# Tuning a minibinder against a phage tail assembly chaperone-like domain

The starting design was a helical minibinder of 94 residues, and its target came from a Desulfovibrio protein containing a phage tail assembly chaperone-like domain.

Target: MAARASRLRAARDALLAATDKFMLADYPISSAELVEVKSYRQMLRDLPAQEGAPFDGGGDDTPWPAIPQL

Starting design: NKLIAQLEKLLEMIEENLDKAEKTDSPKKQERYLDIAEFYMILFENKFSKAKKKGVASAEEVDKFTSEHPTLEQRYSDLRRKHDAKASSSSDNQ

Modelled complex:
Amino acid sequence: MAARASRLRAARDALLAATDKFMLADYPISSAELVEVKSYRQMLRDLPAQEGAPFDGGGDDTPWPAIPQL
Amino acid sequence: NKLIAQLEKLLEMIEENLDKAEKTDSPKKQERYLDIAEFYMILFENKFSKAKKKGVASAEEVDKFTSEHPTLEQRYSDLRRKHDAKASSSSDNQ
């Protein structure tokens, strides 16, 4: 439980970090793309609080959000 | 299969963004396209690792992805290096 929860949060944090640049105020991204990134990031943040978490700890049984179209 | 289709789509999106990064003369747009390509490369690596563990990819599909992915990684690295060199040259005009 604790190890899986830690792995889930670590995997989720890596994906959040990969999108951080897109959230900068001056980043040249369209408003439609920004909405997609925000939705993706929110679903990532919600994963550890979902029923069934921590799933398999960030593996293939983890219900990762859909790939955002940028 | 869905996972294989997702992996193929990710490679396509990586290549598309590398193509755009190569074509643009705007440093800000070039950085964006490289950033998007890198993001999709991270997603590809995660999903490919899972596909291999689950055995849902055939040996032929594994070989295909294993040969194609490093080519795109090398292309990204080369373009990022050229991008950073241009940024450094601009800074030298202080």

The binder sat mainly on its second helix. There, Phe39 lay among target Ala18, Thr19, Phe22, Tyr40, Pro68 and Leu70, while Glu31 and Asp35 formed salt bridges with target Lys21. Farther along, Lys50 reached the target loop at Gly59 and Asp60. All structures and binding effects described here were computed, not measured.

## Gln39 and Ser40

The first mutant had glutamine in place of Phe39 and serine in place of Tyr40, a binder residue that touched target Ile67 and hydrogen-bonded to the backbone of target Pro68 and Leu70. The pair was predicted to reduce affinity greatly. No reliable pose emerged, plausibly because smaller polar side chains could not cover this largely nonpolar surface.

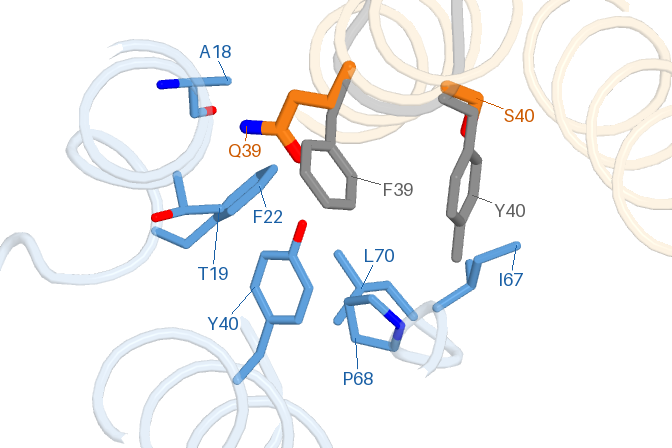
Gln39 and Ser40 overlaid on the earlier pose near target Phe22, Ile67 and Leu70, with old side chains gray, new ones orange and target residues blue. Only one of the repeated predictions is pictured each time, with dashes for its possible hydrogen bonds; some don't hold up in repeat predictions, and the text doesn't count them.

## Arg9, Arg28 and Phe50

Arginine went in place of Lys9 and Lys28, which grazed target Gln69 and Pro28 respectively, and phenylalanine in place of Lys50, beside target Gly59 and Asp60. Together they yielded a tighter predicted binder, which became the best design so far. Arg9 remained peripheral, Arg28 hydrogen-bonded to the backbone of target Asp26, and Phe50 lay against target Gly58 and Gly59. Glycines leave backbone exposed for a flat ring to cover, though either new contact could have helped.

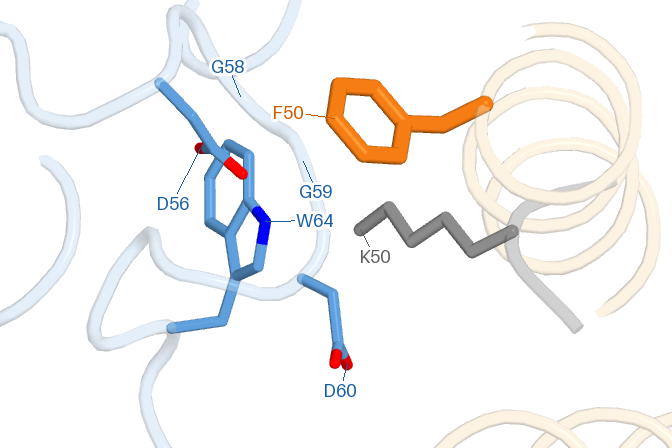
Phe50 with target Gly58, Gly59, Asp60 and Trp64.

## Val10, Val36 and Ile39

This mutant had valine in place of Leu10 and Ile36, and isoleucine in place of Phe39. Leu10 had touched target Ile67, while the other two shared target Phe22. The predicted result was a setback. Val10 lost steady contact, Ile39 missed target Tyr40 and Pro68, and the binder's Tyr40 lost its hydrogen bonds, suggesting that the smaller residues underfilled the interface.

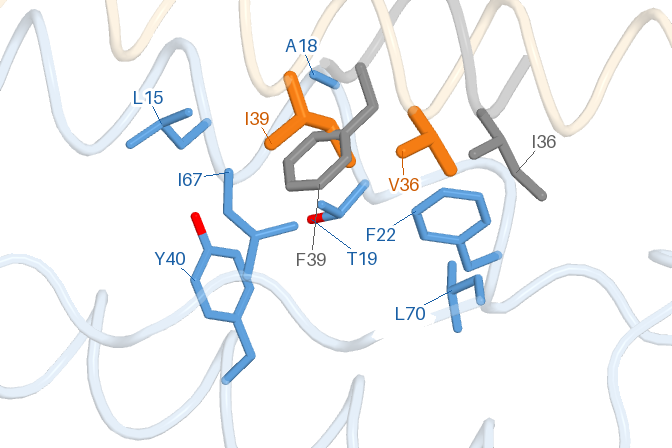
Ile39 and Val36 with target Thr19, Phe22, Ile67 and Leu70.

## Lys32 and Val42

Lysine went in place of Arg32, which met target Pro28 and Glu33, and valine in place of Ile42, which touched target Ala18. The mutant showed improved binding in the model and was carried forward. Lys32 kept the salt bridge to target Glu33 and lay along target Tyr27 and Ile29, while Val42 added target Ala14. Either slimmer side chain may have fitted more comfortably.

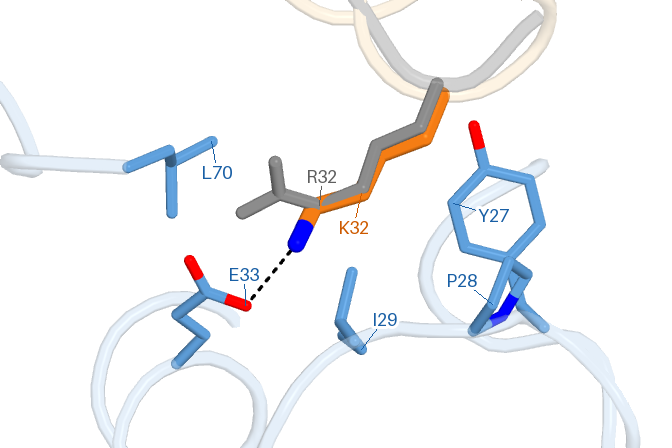
Lys32 with target Tyr27, Ile29 and Glu33.

## Trp31 and Met32

Next came tryptophan in place of Glu31 and methionine in place of Lys32, the partners of target Lys21 and Glu33 respectively. This mutant was predicted to bind worse. Met32 retained nonpolar contacts, but Trp31 only brushed target Tyr27. Losing both salt bridges may have outweighed the binder's Glu38 pairing with target Lys21 instead.

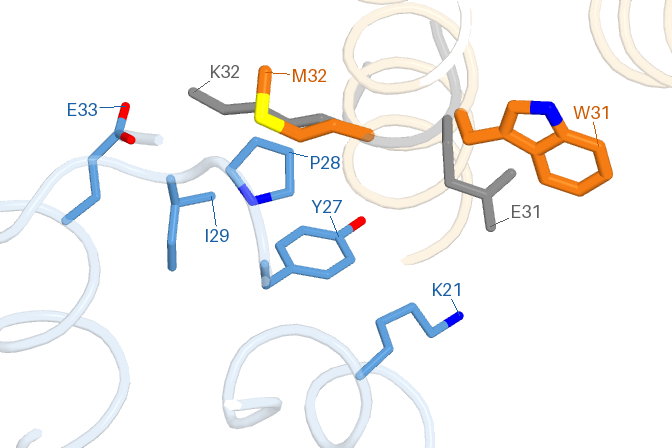
Met32 and Trp31 with target Lys21, Tyr27 and Glu33.

## Tyr28 and Val32

Tyrosine went in place of Arg28, which bonded to target Asp26, and valine in place of Lys32, paired with target Glu33. Predicted binding held about level, and the best design so far was retained. Tyr28 made no lasting contact, and Val32 touched target Tyr27 and Pro28. Apparently neither lost polar interaction was essential.

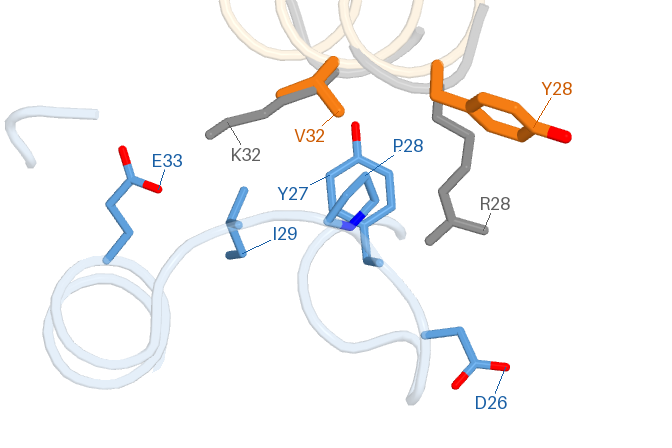
Val32 and Tyr28 with target Asp26, Tyr27, Pro28 and Glu33.

## Arg31, Tyr43 and Lys56

This mutant had arginine in place of Glu31, tyrosine in place of Leu43 and lysine in place of Val56. The old residues had paired with target Lys21, touched target Leu15 and Ile67, and grazed target Asp60, respectively. The combination was strongly affinity-reducing in the prediction. Tyr43 kept leucine's partners, Lys56 had none, and the binder's Tyr40 lost its bond to target Leu70. Crowding at 43 or a positive charge near target Lys21 could have been responsible.

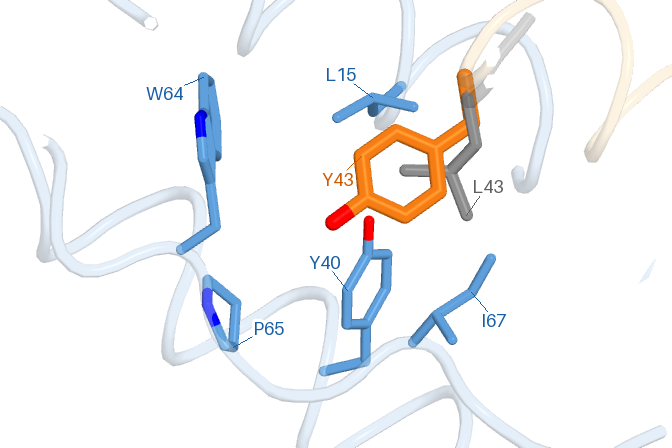
Tyr43 with target Leu15, Trp64 and Ile67.

## Glu32, Trp43 and Leu50

Glutamate went in place of Lys32, tryptophan in place of Leu43 and leucine in place of Phe50. Their predecessors had met target Glu33, target Leu15 and Ile67, and the target's glycines, respectively. They yielded a far looser predicted binder. Trp43 added contacts with target Tyr40 and Trp64, but Leu50 left the glycines and Glu32 lost the salt bridge. Extra contacts need not mean a better fit, and target Glu33 may have repelled the new acid.

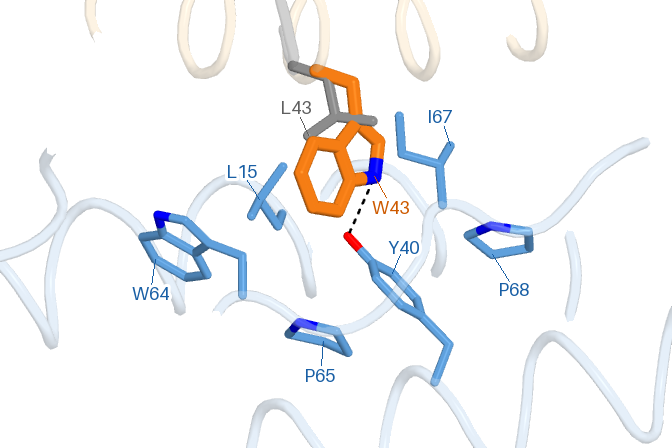
Trp43 with target Leu15, Tyr40, Trp64 and Ile67.

## Val36 and Phe46

Here valine went in place of Ile36, which touched target Phe22 and Leu70, and phenylalanine in place of Asn46, which scarcely reached target Ala11 and Leu15. The computed result was an improvement, and both mutations were kept. Val36 preserved its contacts, while Phe46 settled against target Ala11, Leu15 and Trp64. Filling that hydrophobic patch was the likelier cause, although it was not tested alone.

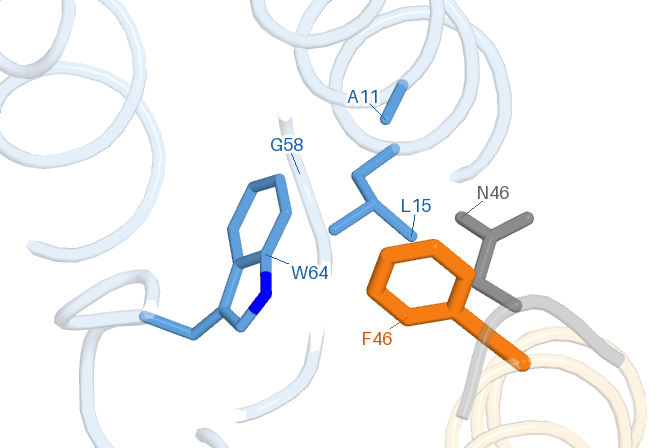
Phe46 with target Ala11, Leu15 and Trp64.

## Phe35, Gln40 and Ile46

This mutant had phenylalanine in place of Asp35, glutamine in place of Tyr40 and isoleucine in place of Phe46. Asp35 had bonded to target Lys21 and Tyr27, Tyr40 to target backbone, and Phe46 had covered the patch at target Trp64. It showed sharply reduced predicted binding. No dependable pose remained, and with three anchors altered, none could be singled out.

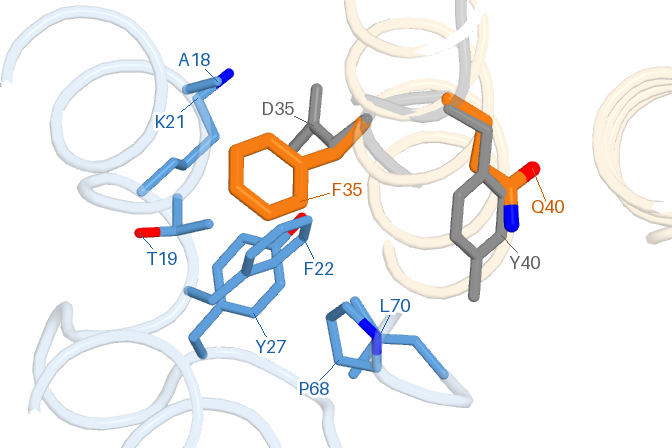
Phe35 and Gln40 overlaid on the earlier pose near target Lys21, Tyr27, Pro68 and Leu70.

## Glu46 and Ala47

Glutamate went in place of Phe46, on the same patch, and alanine in place of Lys47, which leaned on target Ile67. The mutant was expected to bind much worse. Glu46 touched only target Ala14, and Ala47 had no stable partner. A charged group was presumably a poor substitute for a ring on hydrophobic surface.

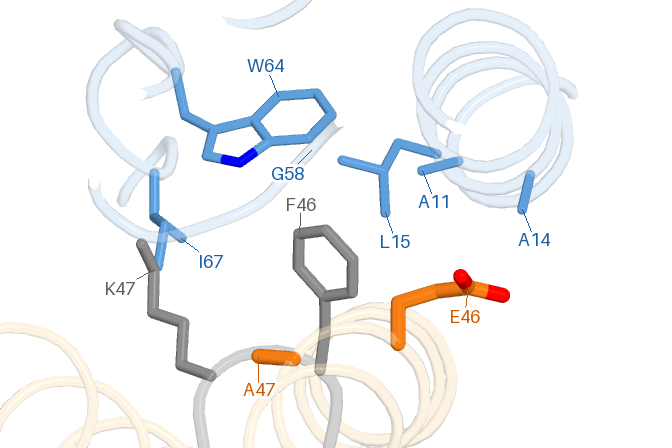
Glu46 and Ala47 with target Ala14, Leu15, Trp64 and Ile67.

## Glu35, Trp40 and Met54

Next were glutamate in place of Asp35, tryptophan in place of Tyr40 and methionine in place of Lys54. The first two had bonded to the target as before, and Lys54 had paired with target Asp60. Predicted binding worsened greatly. The complex could not be placed with confidence, hinting that similar chemistry was not enough where side-chain length and shape positioned hydrogen bonds.

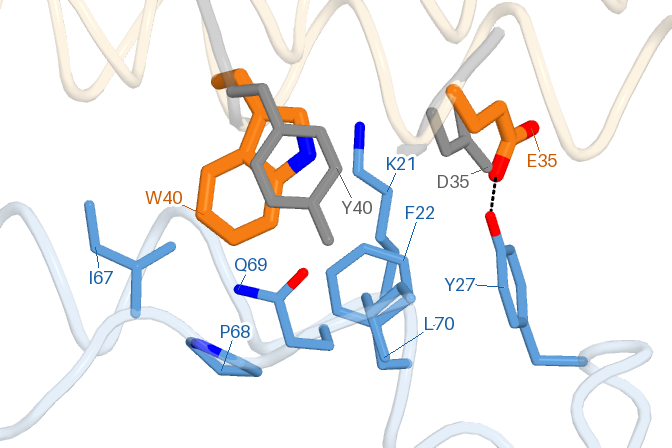
Glu35 and Trp40 with target Lys21, Tyr27, Pro68 and Leu70.

## Met10, Trp28 and Trp32

Methionine went in place of Leu10, on target Ile67, and tryptophan in place of both Arg28 and Lys32, which bonded to target Asp26 and Glu33 respectively. The set was modelled as affinity-reducing. Met10 kept its contact, Trp28 found none, and Trp32 spread from target Phe22 to Leu70. The binder's distant Lys54 also lost target Asp60, so the added bulk may have shifted the pose.

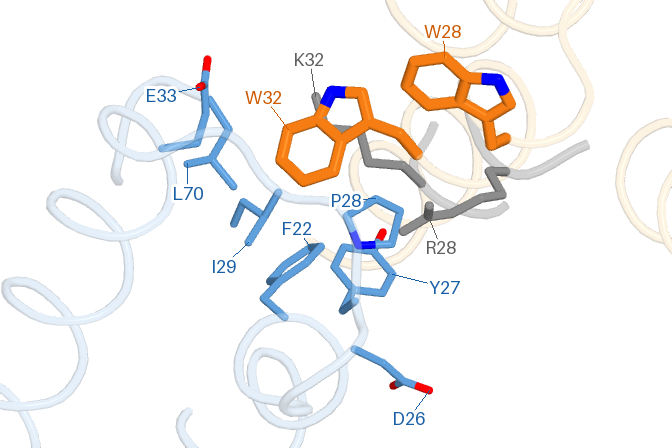
Trp32 and Trp28 with target Phe22, Asp26, Tyr27, Glu33 and Leu70.

## Glu46 and Ser68

This mutant had glutamate in place of Phe46, which touched target Ala11, Leu15 and Trp64, and serine in place of Glu68, which had no steady target contact. It yielded a looser predicted binder. Glu46 retained only target Ala11. Since Ser68 also stayed off the interface, losing the ring was the likely cause.

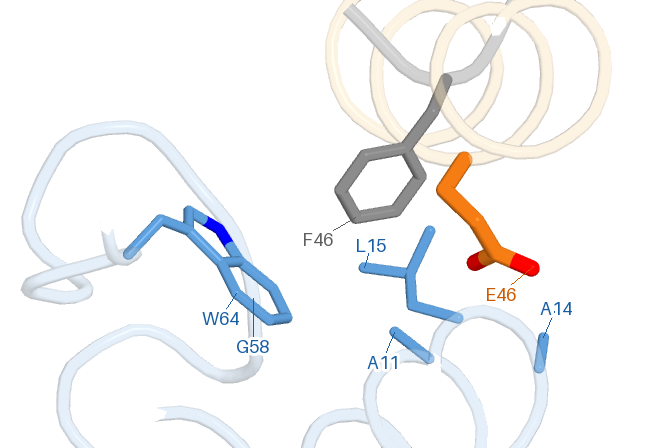
Glu46 with target Ala11, Leu15 and Trp64.

## Phe6 and Tyr50

Phenylalanine went in place of Gln6, which touched target Ile67, and tyrosine in place of Phe50, which by then spanned target Gly58, Gly59, Asp60 and Trp64. The prediction was a large setback. Tyr50 lost target Gly58 and Trp64, while Phe6 touched target Ile67 and the binder's Leu10 no longer did. An ill-fitting hydroxyl, crowding by Phe6, or both could explain it.

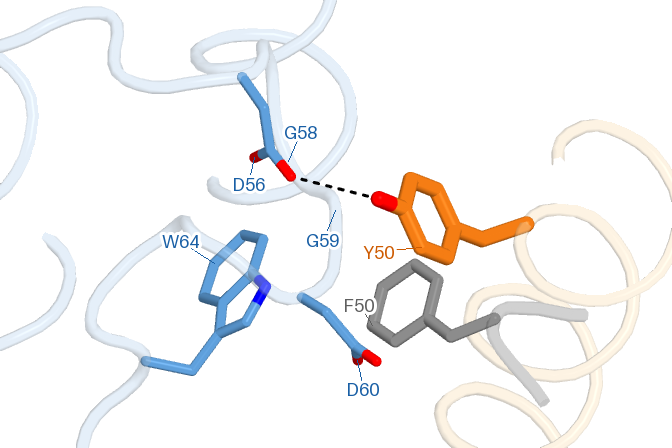
Tyr50 with target Gly58, Gly59, Asp60 and Trp64.

## Met10 and Ser31

Methionine went in place of Leu10, on target Ile67, and serine in place of Glu31, paired with target Lys21. The mutant showed reduced binding in the model. Met10 kept its partner, but Ser31 gave up the salt bridge. Again the binder's Glu38 took it over, perhaps as an imperfect substitute.

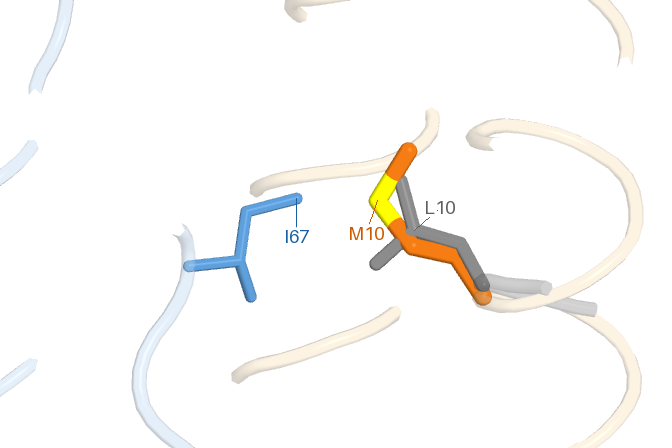
Met10 with target Ile67.

## Arg2, Leu27 and Asp53

This mutant had arginine in place of Lys2, leucine in place of Pro27 and aspartate in place of Lys53, none of which had steadily touched the target. It was predicted to bind better and became the best design so far. Arg2 formed a salt bridge with target Asp60, a plausible source of the gain. Leu27 and Asp53 stayed off the interface, though indirect effects remained possible.

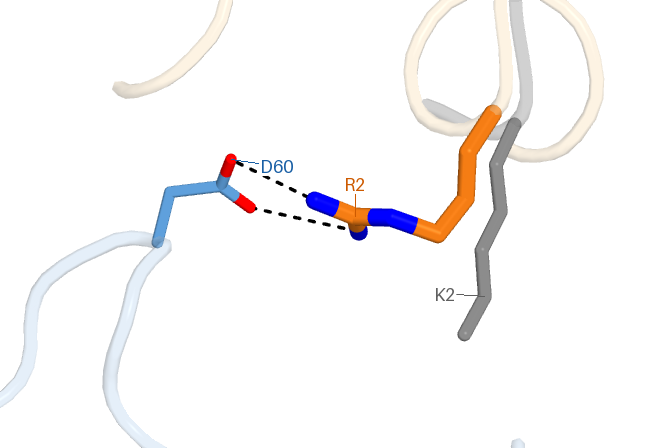
Arg2 with target Asp60.

## Gln3 and Gly54

Glutamine went in place of Leu3, which grazed target Asp60, and glycine in place of Lys54, which paired with target Asp60 and Asp61. Computed binding worsened. Gln3 rested on target Asp60, but Gly54 made no steady contact. Glycine removed the salt bridges and may also have loosened the helix.

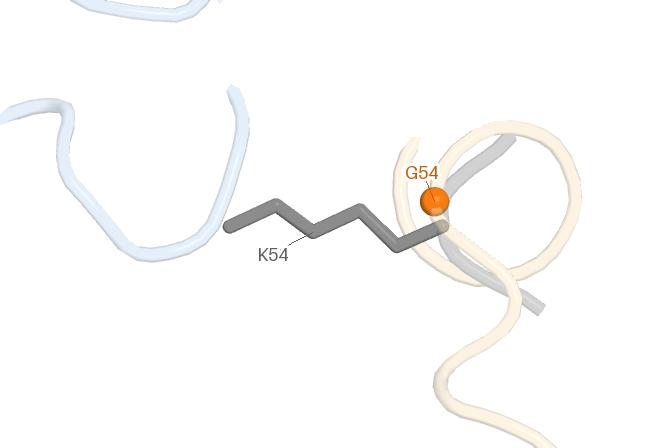
Gly54, with the old binder overlaid on the new pose and no target residue near enough to draw.

## The final design

The best design overall was the mutant that introduced Arg2, Leu27 and Asp53. It also carried Arg9, Arg28, Lys32, Val36, Val42, Phe46 and Phe50, and was predicted to bind far better than the start, with a confidently modelled interface.

Final design: NRLIAQLERLLEMIEENLDKAEKTDSLRKQEKYLDVAEFYMVLFEFKFSFAKDKGVASAEEVDKFTSEHPTLEQRYSDLRRKHDAKASSSSDNQ

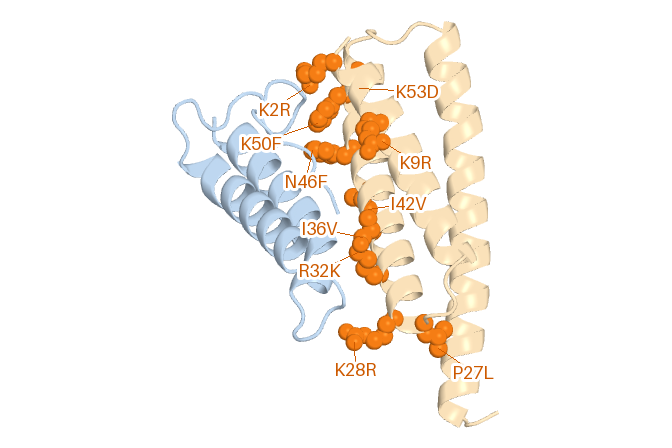
The final complex, with the target pale blue, the binder pale orange and side chains that differ from the start as orange spheres.

## What the target wants

Most mutations were tested in groups, so individual preferences are inferences. The predictions favor a hydrophobic face on the binder's second helix: Phe39 against target Phe22 and its neighbors, Phe46 on target Ala11, Leu15 and Trp64, and Phe50 over the target's glycine loop. They favor binder Tyr40 and Asp35 for hydrogen bonding, and leucines at 10 and 43 beside target Ile67.

Around that core, they favor complementary charges: Asp35, and probably Glu31, toward target Lys21, and Arg2 and Lys54 toward the acidic loop at target Asp60. Arg28 and Lys32 suited the edge but appeared replaceable.

The predictions disfavor acids at binder positions 32 and 46, bulky aromatics at 43, and glycine at 54. They also caution against seemingly conservative swaps at 35, 40 and 50, where exact shape may matter as much as chemical class.